# A helical minibinder on a CENP-V/GFA domain

The surface this binder covers belongs to a CENP-V/GFA domain-containing protein from Alphaproteobacteria. It combines strands bearing aromatic and small side chains, a loop with serines, an aspartate and a tryptophan, and a helix presenting methionine and tyrosine. The 66-residue minibinder lays its second helix across this surface, with its first helix touching one edge.

Target sequence: MPDTATPTRMTGRCMCGACTFSAVPETMTGGVCHCDMCRKWAGGVFMAVGCGSTVEFEAGSPVVTFDSSDWGQRLFCGTCGSTLVWQTKDLSHQSVAAPAFDDQNAFPITSEIFIDSKPDTFALAGDLSQMTKAEIMAKYAPTGDA

Starting binder: QRRAMERKMRRLMREARALRRRIKRLSKNGKGKNGKKSKKLKRLKRKLKRVEDNMIEIAHQYLFQD

The structures are predicted, and every effect described is a model's assessment of the interface, with nothing measured. Each mutant is built on and compared with the working design, the best one so far.

## The edge of the site and the serine loop

The first mutant replaces E with M at position 6 and K with R at position 8, and it ranks about level with the start. Position 6 still rests on target Y140 and position 8 on target W71. These first-helix contacts seem to accept either side chain, and the starting design stays.

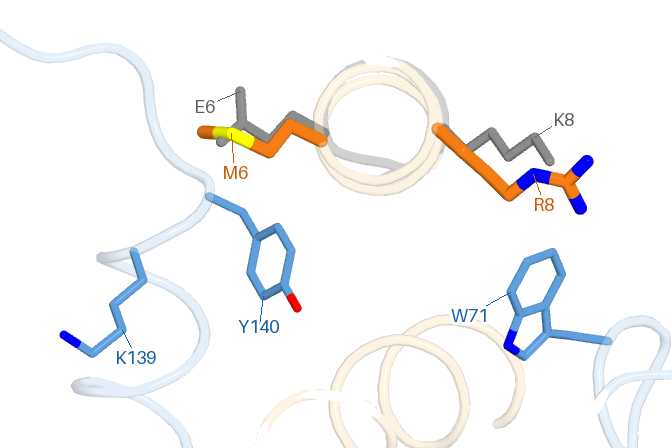
E to M at position 6 and K to R at position 8 beside target W71 and Y140, with old side chains gray, new ones orange and the target blue. The close-ups each come from a single predicted structure, whose polar contacts are dashed; only those that persist from model to model count as bonds in the text.

Changing E to T at position 57 and D to E at position 66 gives a poorer predicted binder. In the second helix, E57 hydrogen-bonds to target S68, S69 and W86 and forms a salt bridge with target R74. Short, uncharged threonine keeps only the S69 bond among these, a likely source of the loss. Position 66 has no lasting contact in either form.

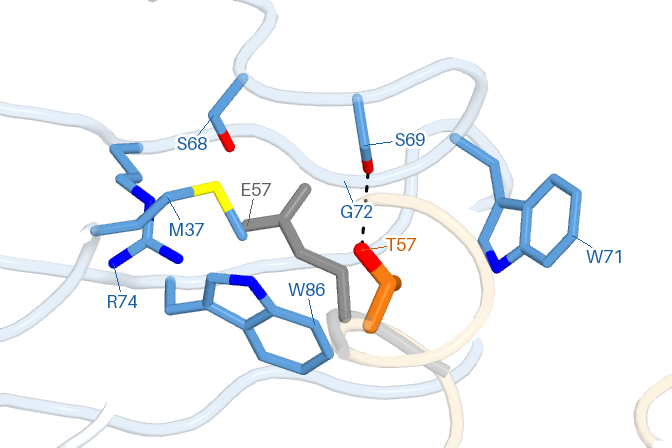
E to T at position 57, with target S68, S69, R74 and W86.

With N to V at position 54 and D to N at position 66, the calculation favors the mutant, and it becomes the working design. N54 hydrogen-bonds to target S69 and D70, whereas valine simply leans on D70. Those bonds may barely repay the cost of shedding water. Position 66 stays off the target, but its lost charge could also contribute.

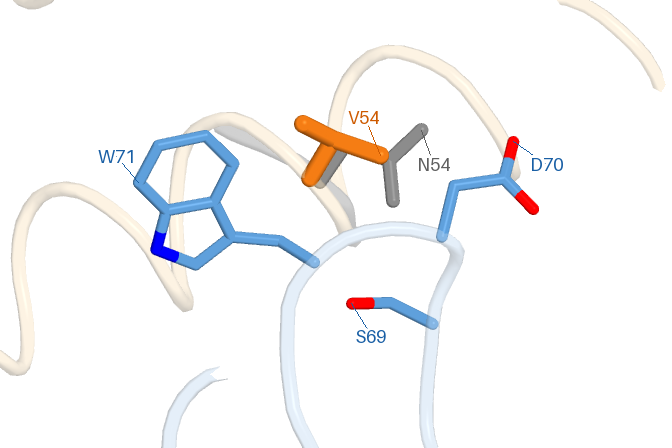
N to V at position 54, with target S69, D70 and W71.

Replacing E with S at position 57 and I with L at position 58 is predicted to diminish binding sharply. The model can no longer place the binder reliably. Serine is probably too short for the glutamate's polar partners, though the change at 58, which lay against target W71, may add to the damage.

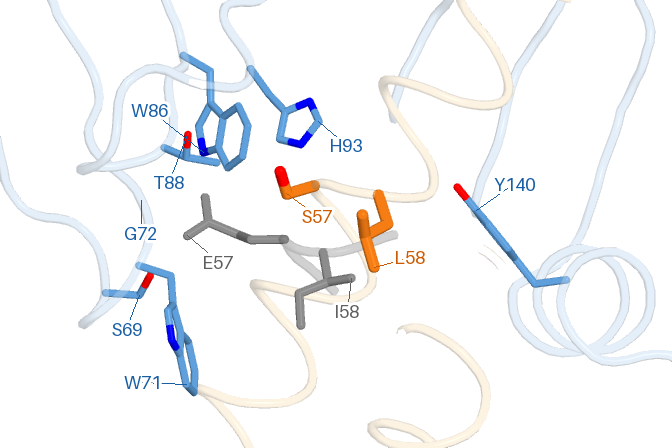
E to S at position 57 and I to L at position 58, near target S69, W71 and W86.

## The strands and their borders

The pair Q to V at position 61 and F to L at position 64 ranks higher, and both are carried forward. Valine gives up glutamine's hydrogen bonds to target W71 and H93 but lies against both rings and W86. Leucine leaves target A48 and V49, keeps G50 and S95, and reaches W86. Compact aliphatic groups may fit better around this tryptophan, although the two effects cannot be separated.

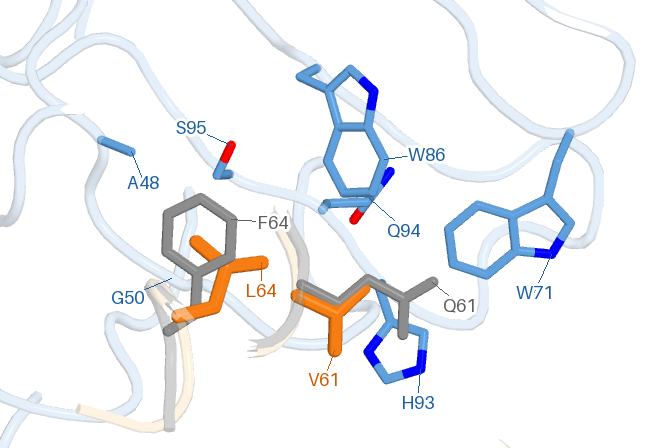
Q to V at position 61 and F to L at position 64, with target G50, W86, H93 and S95.

Predicted binding hardly moves with E to P at position 6 and L to Q at position 63. Proline maintains the contact with target Y140. L63 covers target G31, V32, C33 and I113; glutamine keeps G31 and I113 and hydrogen-bonds to S111 and the V32 backbone, perhaps an even trade. Neither replacement is kept.

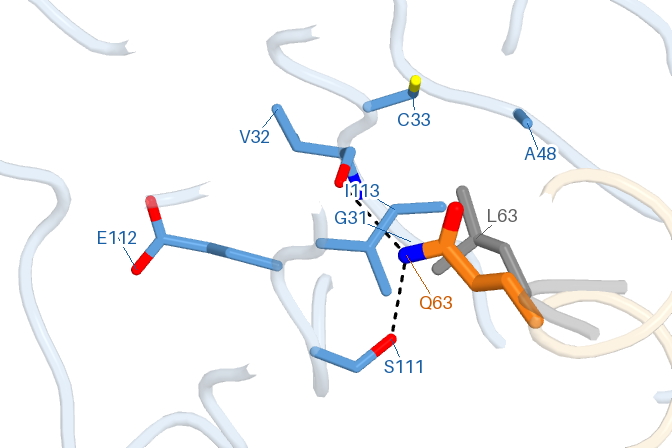
L to Q at position 63, with target G31, V32, S111 and I113.

A mutant carrying E to Y at position 57 and V to Y at position 61 ranks far lower. Its docking is too uncertain to assign contacts. Tyrosine cannot supply the charge that paired with target R74, and large rings one helical turn apart may crowd target W71 and W86.

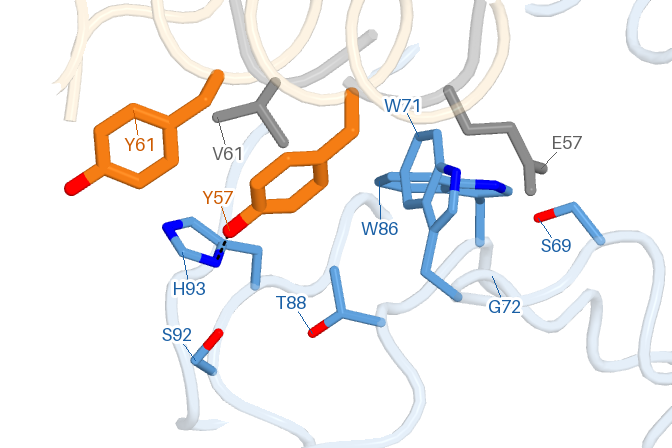
E to Y at position 57 and V to Y at position 61, near target W71, W86 and H93.

## The target helix and the neighboring strands

For M to V at position 13 and Y to L at position 62, the calculation shows no clear preference. Position 13 moves from grazing target M137 to resting on Y140, and position 62 exchanges target M131 and K139 for Y140. Binder M9 loses target M137. Contacts appear to be redistributed without net gain, and the working design stands.

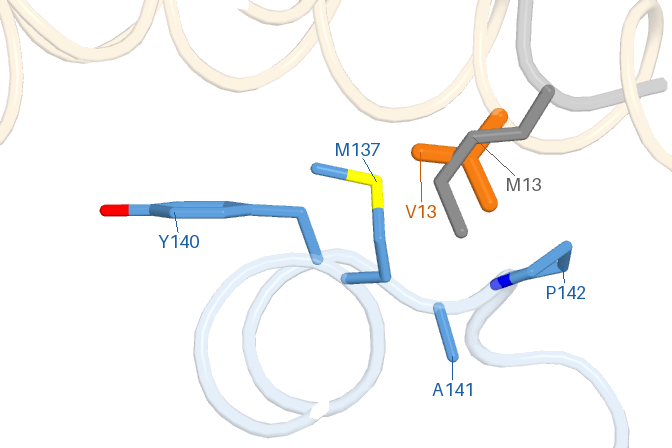
M to V at position 13, with target M137 and Y140.

The replacements M to V at position 9 and L to W at position 63 are disfavored by the calculation. M9 spans target M137 and Y140, while the shorter valine only brushes P142. Tryptophan retains leucine's partners and adds target A48 and a hydrogen bond to S111. Lost cover on the target helix may outweigh these additions, or the large ring may itself fit awkwardly.

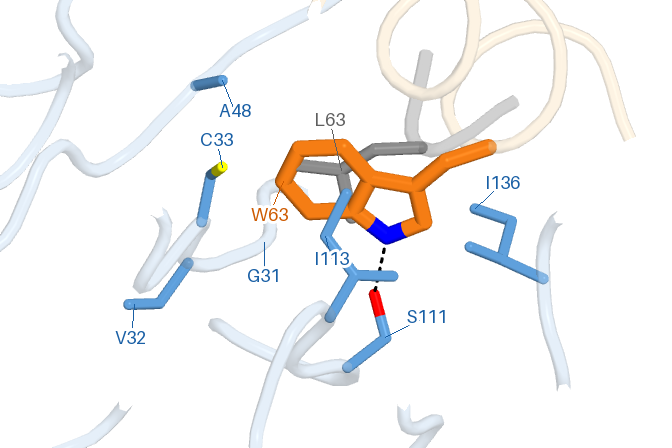
L to W at position 63, with target C33, A48, S111 and I113.

Introducing M to E at position 9 and E to R at position 57 yields a much poorer predicted binder. No dependable arrangement of the complex emerges. One replacement puts a charge where methionine met nonpolar surface, and the other puts a positive group where glutamate paired with target R74. Either could be disruptive.

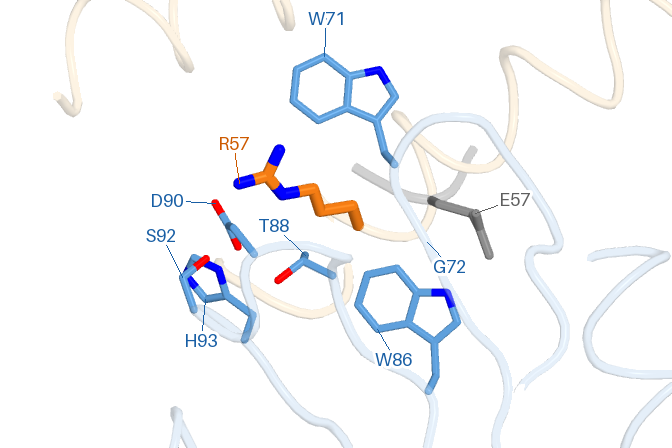
E to R at position 57, near target W71, G72 and W86.

Together, H to V at position 60 and V to Y at position 61 are predicted to diminish binding. H60 sits against target C33, F46 and W86, but valine only skims C33 and I113. Tyrosine keeps the partners of V61 and adds a hydrogen bond to target H93, which may not make up for the lost aromatic packing.

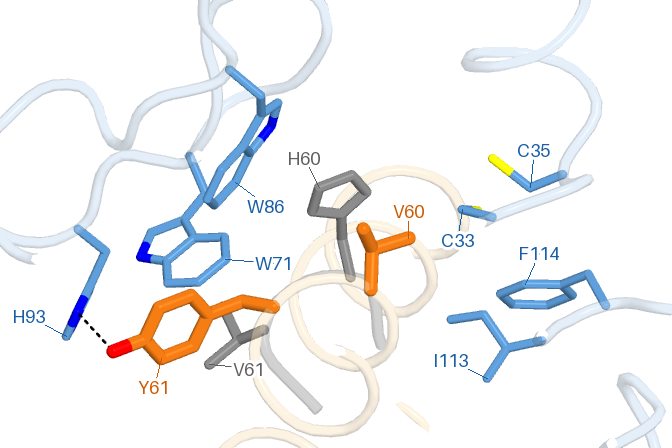
H to V at position 60 and V to Y at position 61, with target C33, W86 and H93.

The mutant with D to I at position 53 and L to N at position 63 ranks lower. Isoleucine keeps target M37 and adds S69. Asparagine bonds to target S111 and touches I113 but leaves G31, V32 and C33. It may be too short for this patch, though the loss of charge at 53 could matter too.

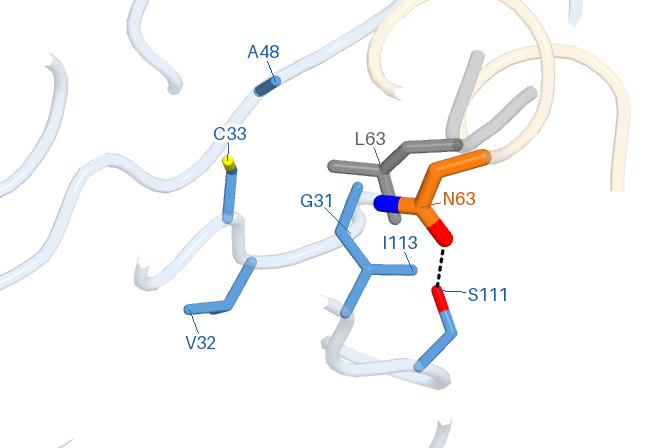
L to N at position 63, with target V32, C33, S111 and I113.

## Around the target tryptophans and methionines

The calculation strongly disfavors E to Q at position 57 combined with L to Y at position 64. The binder's placement becomes uncertain. Glutamine has nearly glutamate's shape, which suggests that the charge facing target R74 matters. However, tyrosine might also be too bulky where leucine met target G50, W86 and S95.

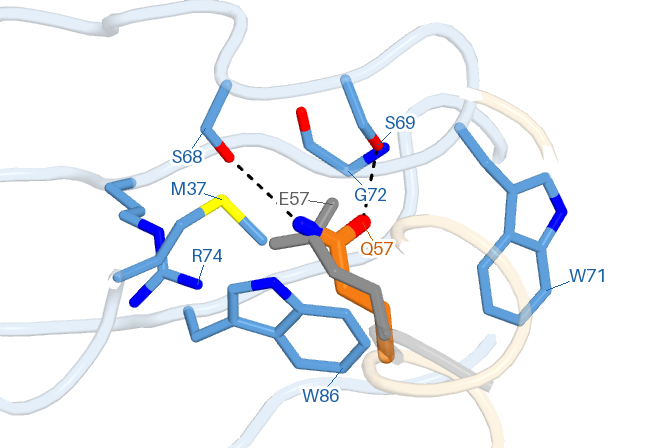
E to Q at position 57, with target S68, S69, R74 and W86.

Predicted binding falls steeply with M to W at position 9 and V to A at position 54. Tryptophan holds target M137 but not Y140, and alanine scarcely reaches target W71. Binder E57 and V61 also lose W71, so the damage plausibly reflects looser packing on both aromatic residues.

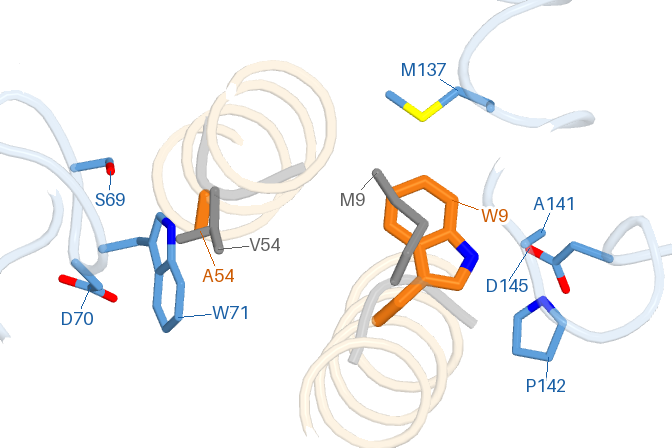
M to W at position 9 and V to A at position 54, with target W71 and M137.

Exchanging I for M at position 58 and L for F at position 63 leaves the ranking essentially unchanged. Methionine meets target W71 as isoleucine does. Phenylalanine keeps target I113 and trades G31, V32 and C33 for M131, apparently one nonpolar surface for another. The working design is retained.

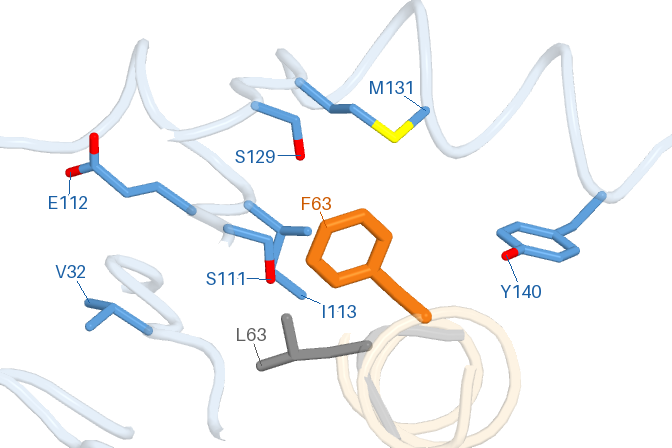
L to F at position 63, with target V32, I113 and M131.

Making I to T at position 56 and I to V at position 58 is predicted to boost binding, and this mutant becomes the working design. Threonine still touches target C35, M37 and F114, and valine still touches W71. Binder H60 gains a hydrogen bond to target S95 and loses C33. The smaller side chains may let the helix settle differently, but their own contacts do not explain the gain.

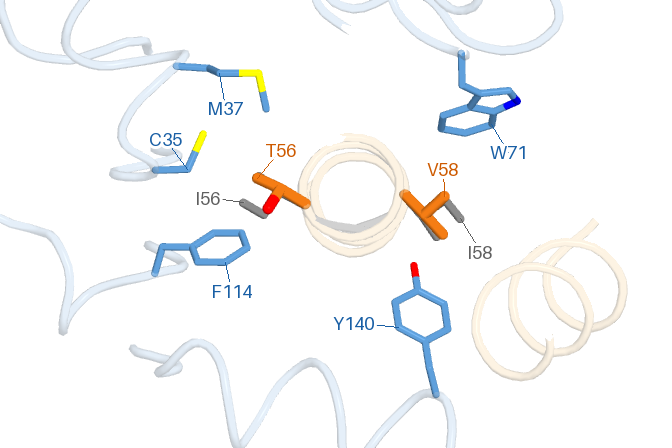
I to T at position 56 and I to V at position 58, with target C35, M37, W71 and F114.

A poorer predicted binder results from K to N at position 8 and V to L at position 61. Asparagine barely reaches target W71, on which the longer lysine lay, and binder M5 loses that ring too. Leucine has the same partners as valine. Thinner cover on W71 is a plausible cause, though leucine's extra bulk is not excluded.

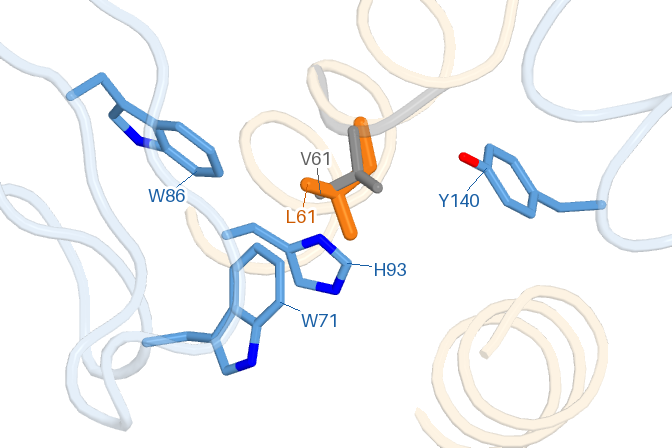
V to L at position 61, with target W71, W86 and H93.

With D to E at position 53 and Y to L at position 62, predicted binding is much the same. Either acid rests on target M37. Leucine keeps target Y140 and releases M131 and K139, while binder M13 and L63 pick up target Y140 and M131, respectively, perhaps compensating. Neither replacement is adopted.

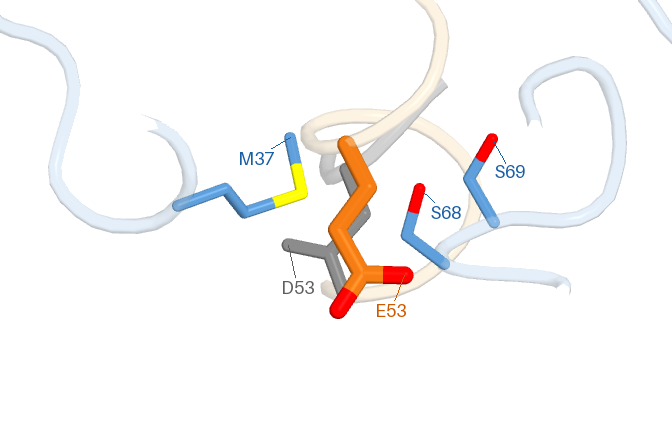
D to E at position 53, with target M37, S68 and S69.

## The interface as a whole

The best design carries V54, T56, V58, V61, L64 and N66. It ranks far above the start, and its interface is modelled with confidence.

Final binder: QRRAMERKMRRLMREARALRRRIKRLSKNGKGKNGKKSKKLKRLKRKLKRVEDVMTEVAHVYLLQN

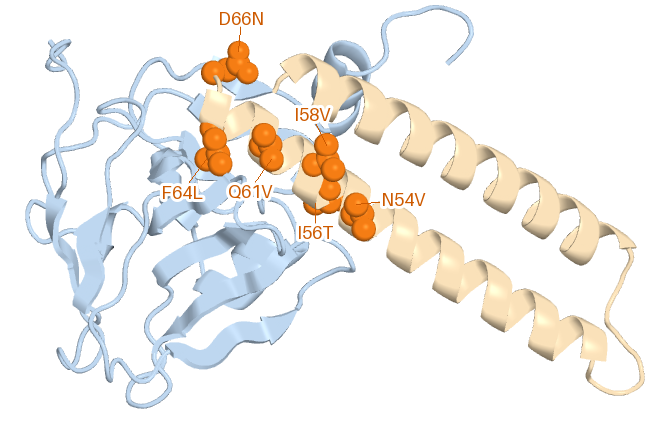
The final complex, with the target pale blue, the binder pale orange and side chains that differ from the start as orange spheres.

The predictions favor glutamate at binder position 57, pairing with target R74 and hydrogen-bonding to S68, S69 and W86. Every mutant that shortens it, neutralizes it or reverses its charge ranks lower, though each carries a second replacement.

Around it, the calculation prefers compact side chains: valines at 54, 58 and 61 against target W71, threonine at 56 against M37 and F114, and leucine at 64 against W86. It also favors keeping binder H60 on target F46 and W86, binder M9 across target M137 and Y140, and a long side chain at 8 that reaches W71.

Binder positions 6, 13 and 62 appear more tolerant, and 63 accepts leucine, glutamine or phenylalanine, while mutants with asparagine or tryptophan there fare worse. The predictions argue against shrinking 54 to alanine, enlarging 61, or giving up nonpolar packing merely to add a hydrogen bond.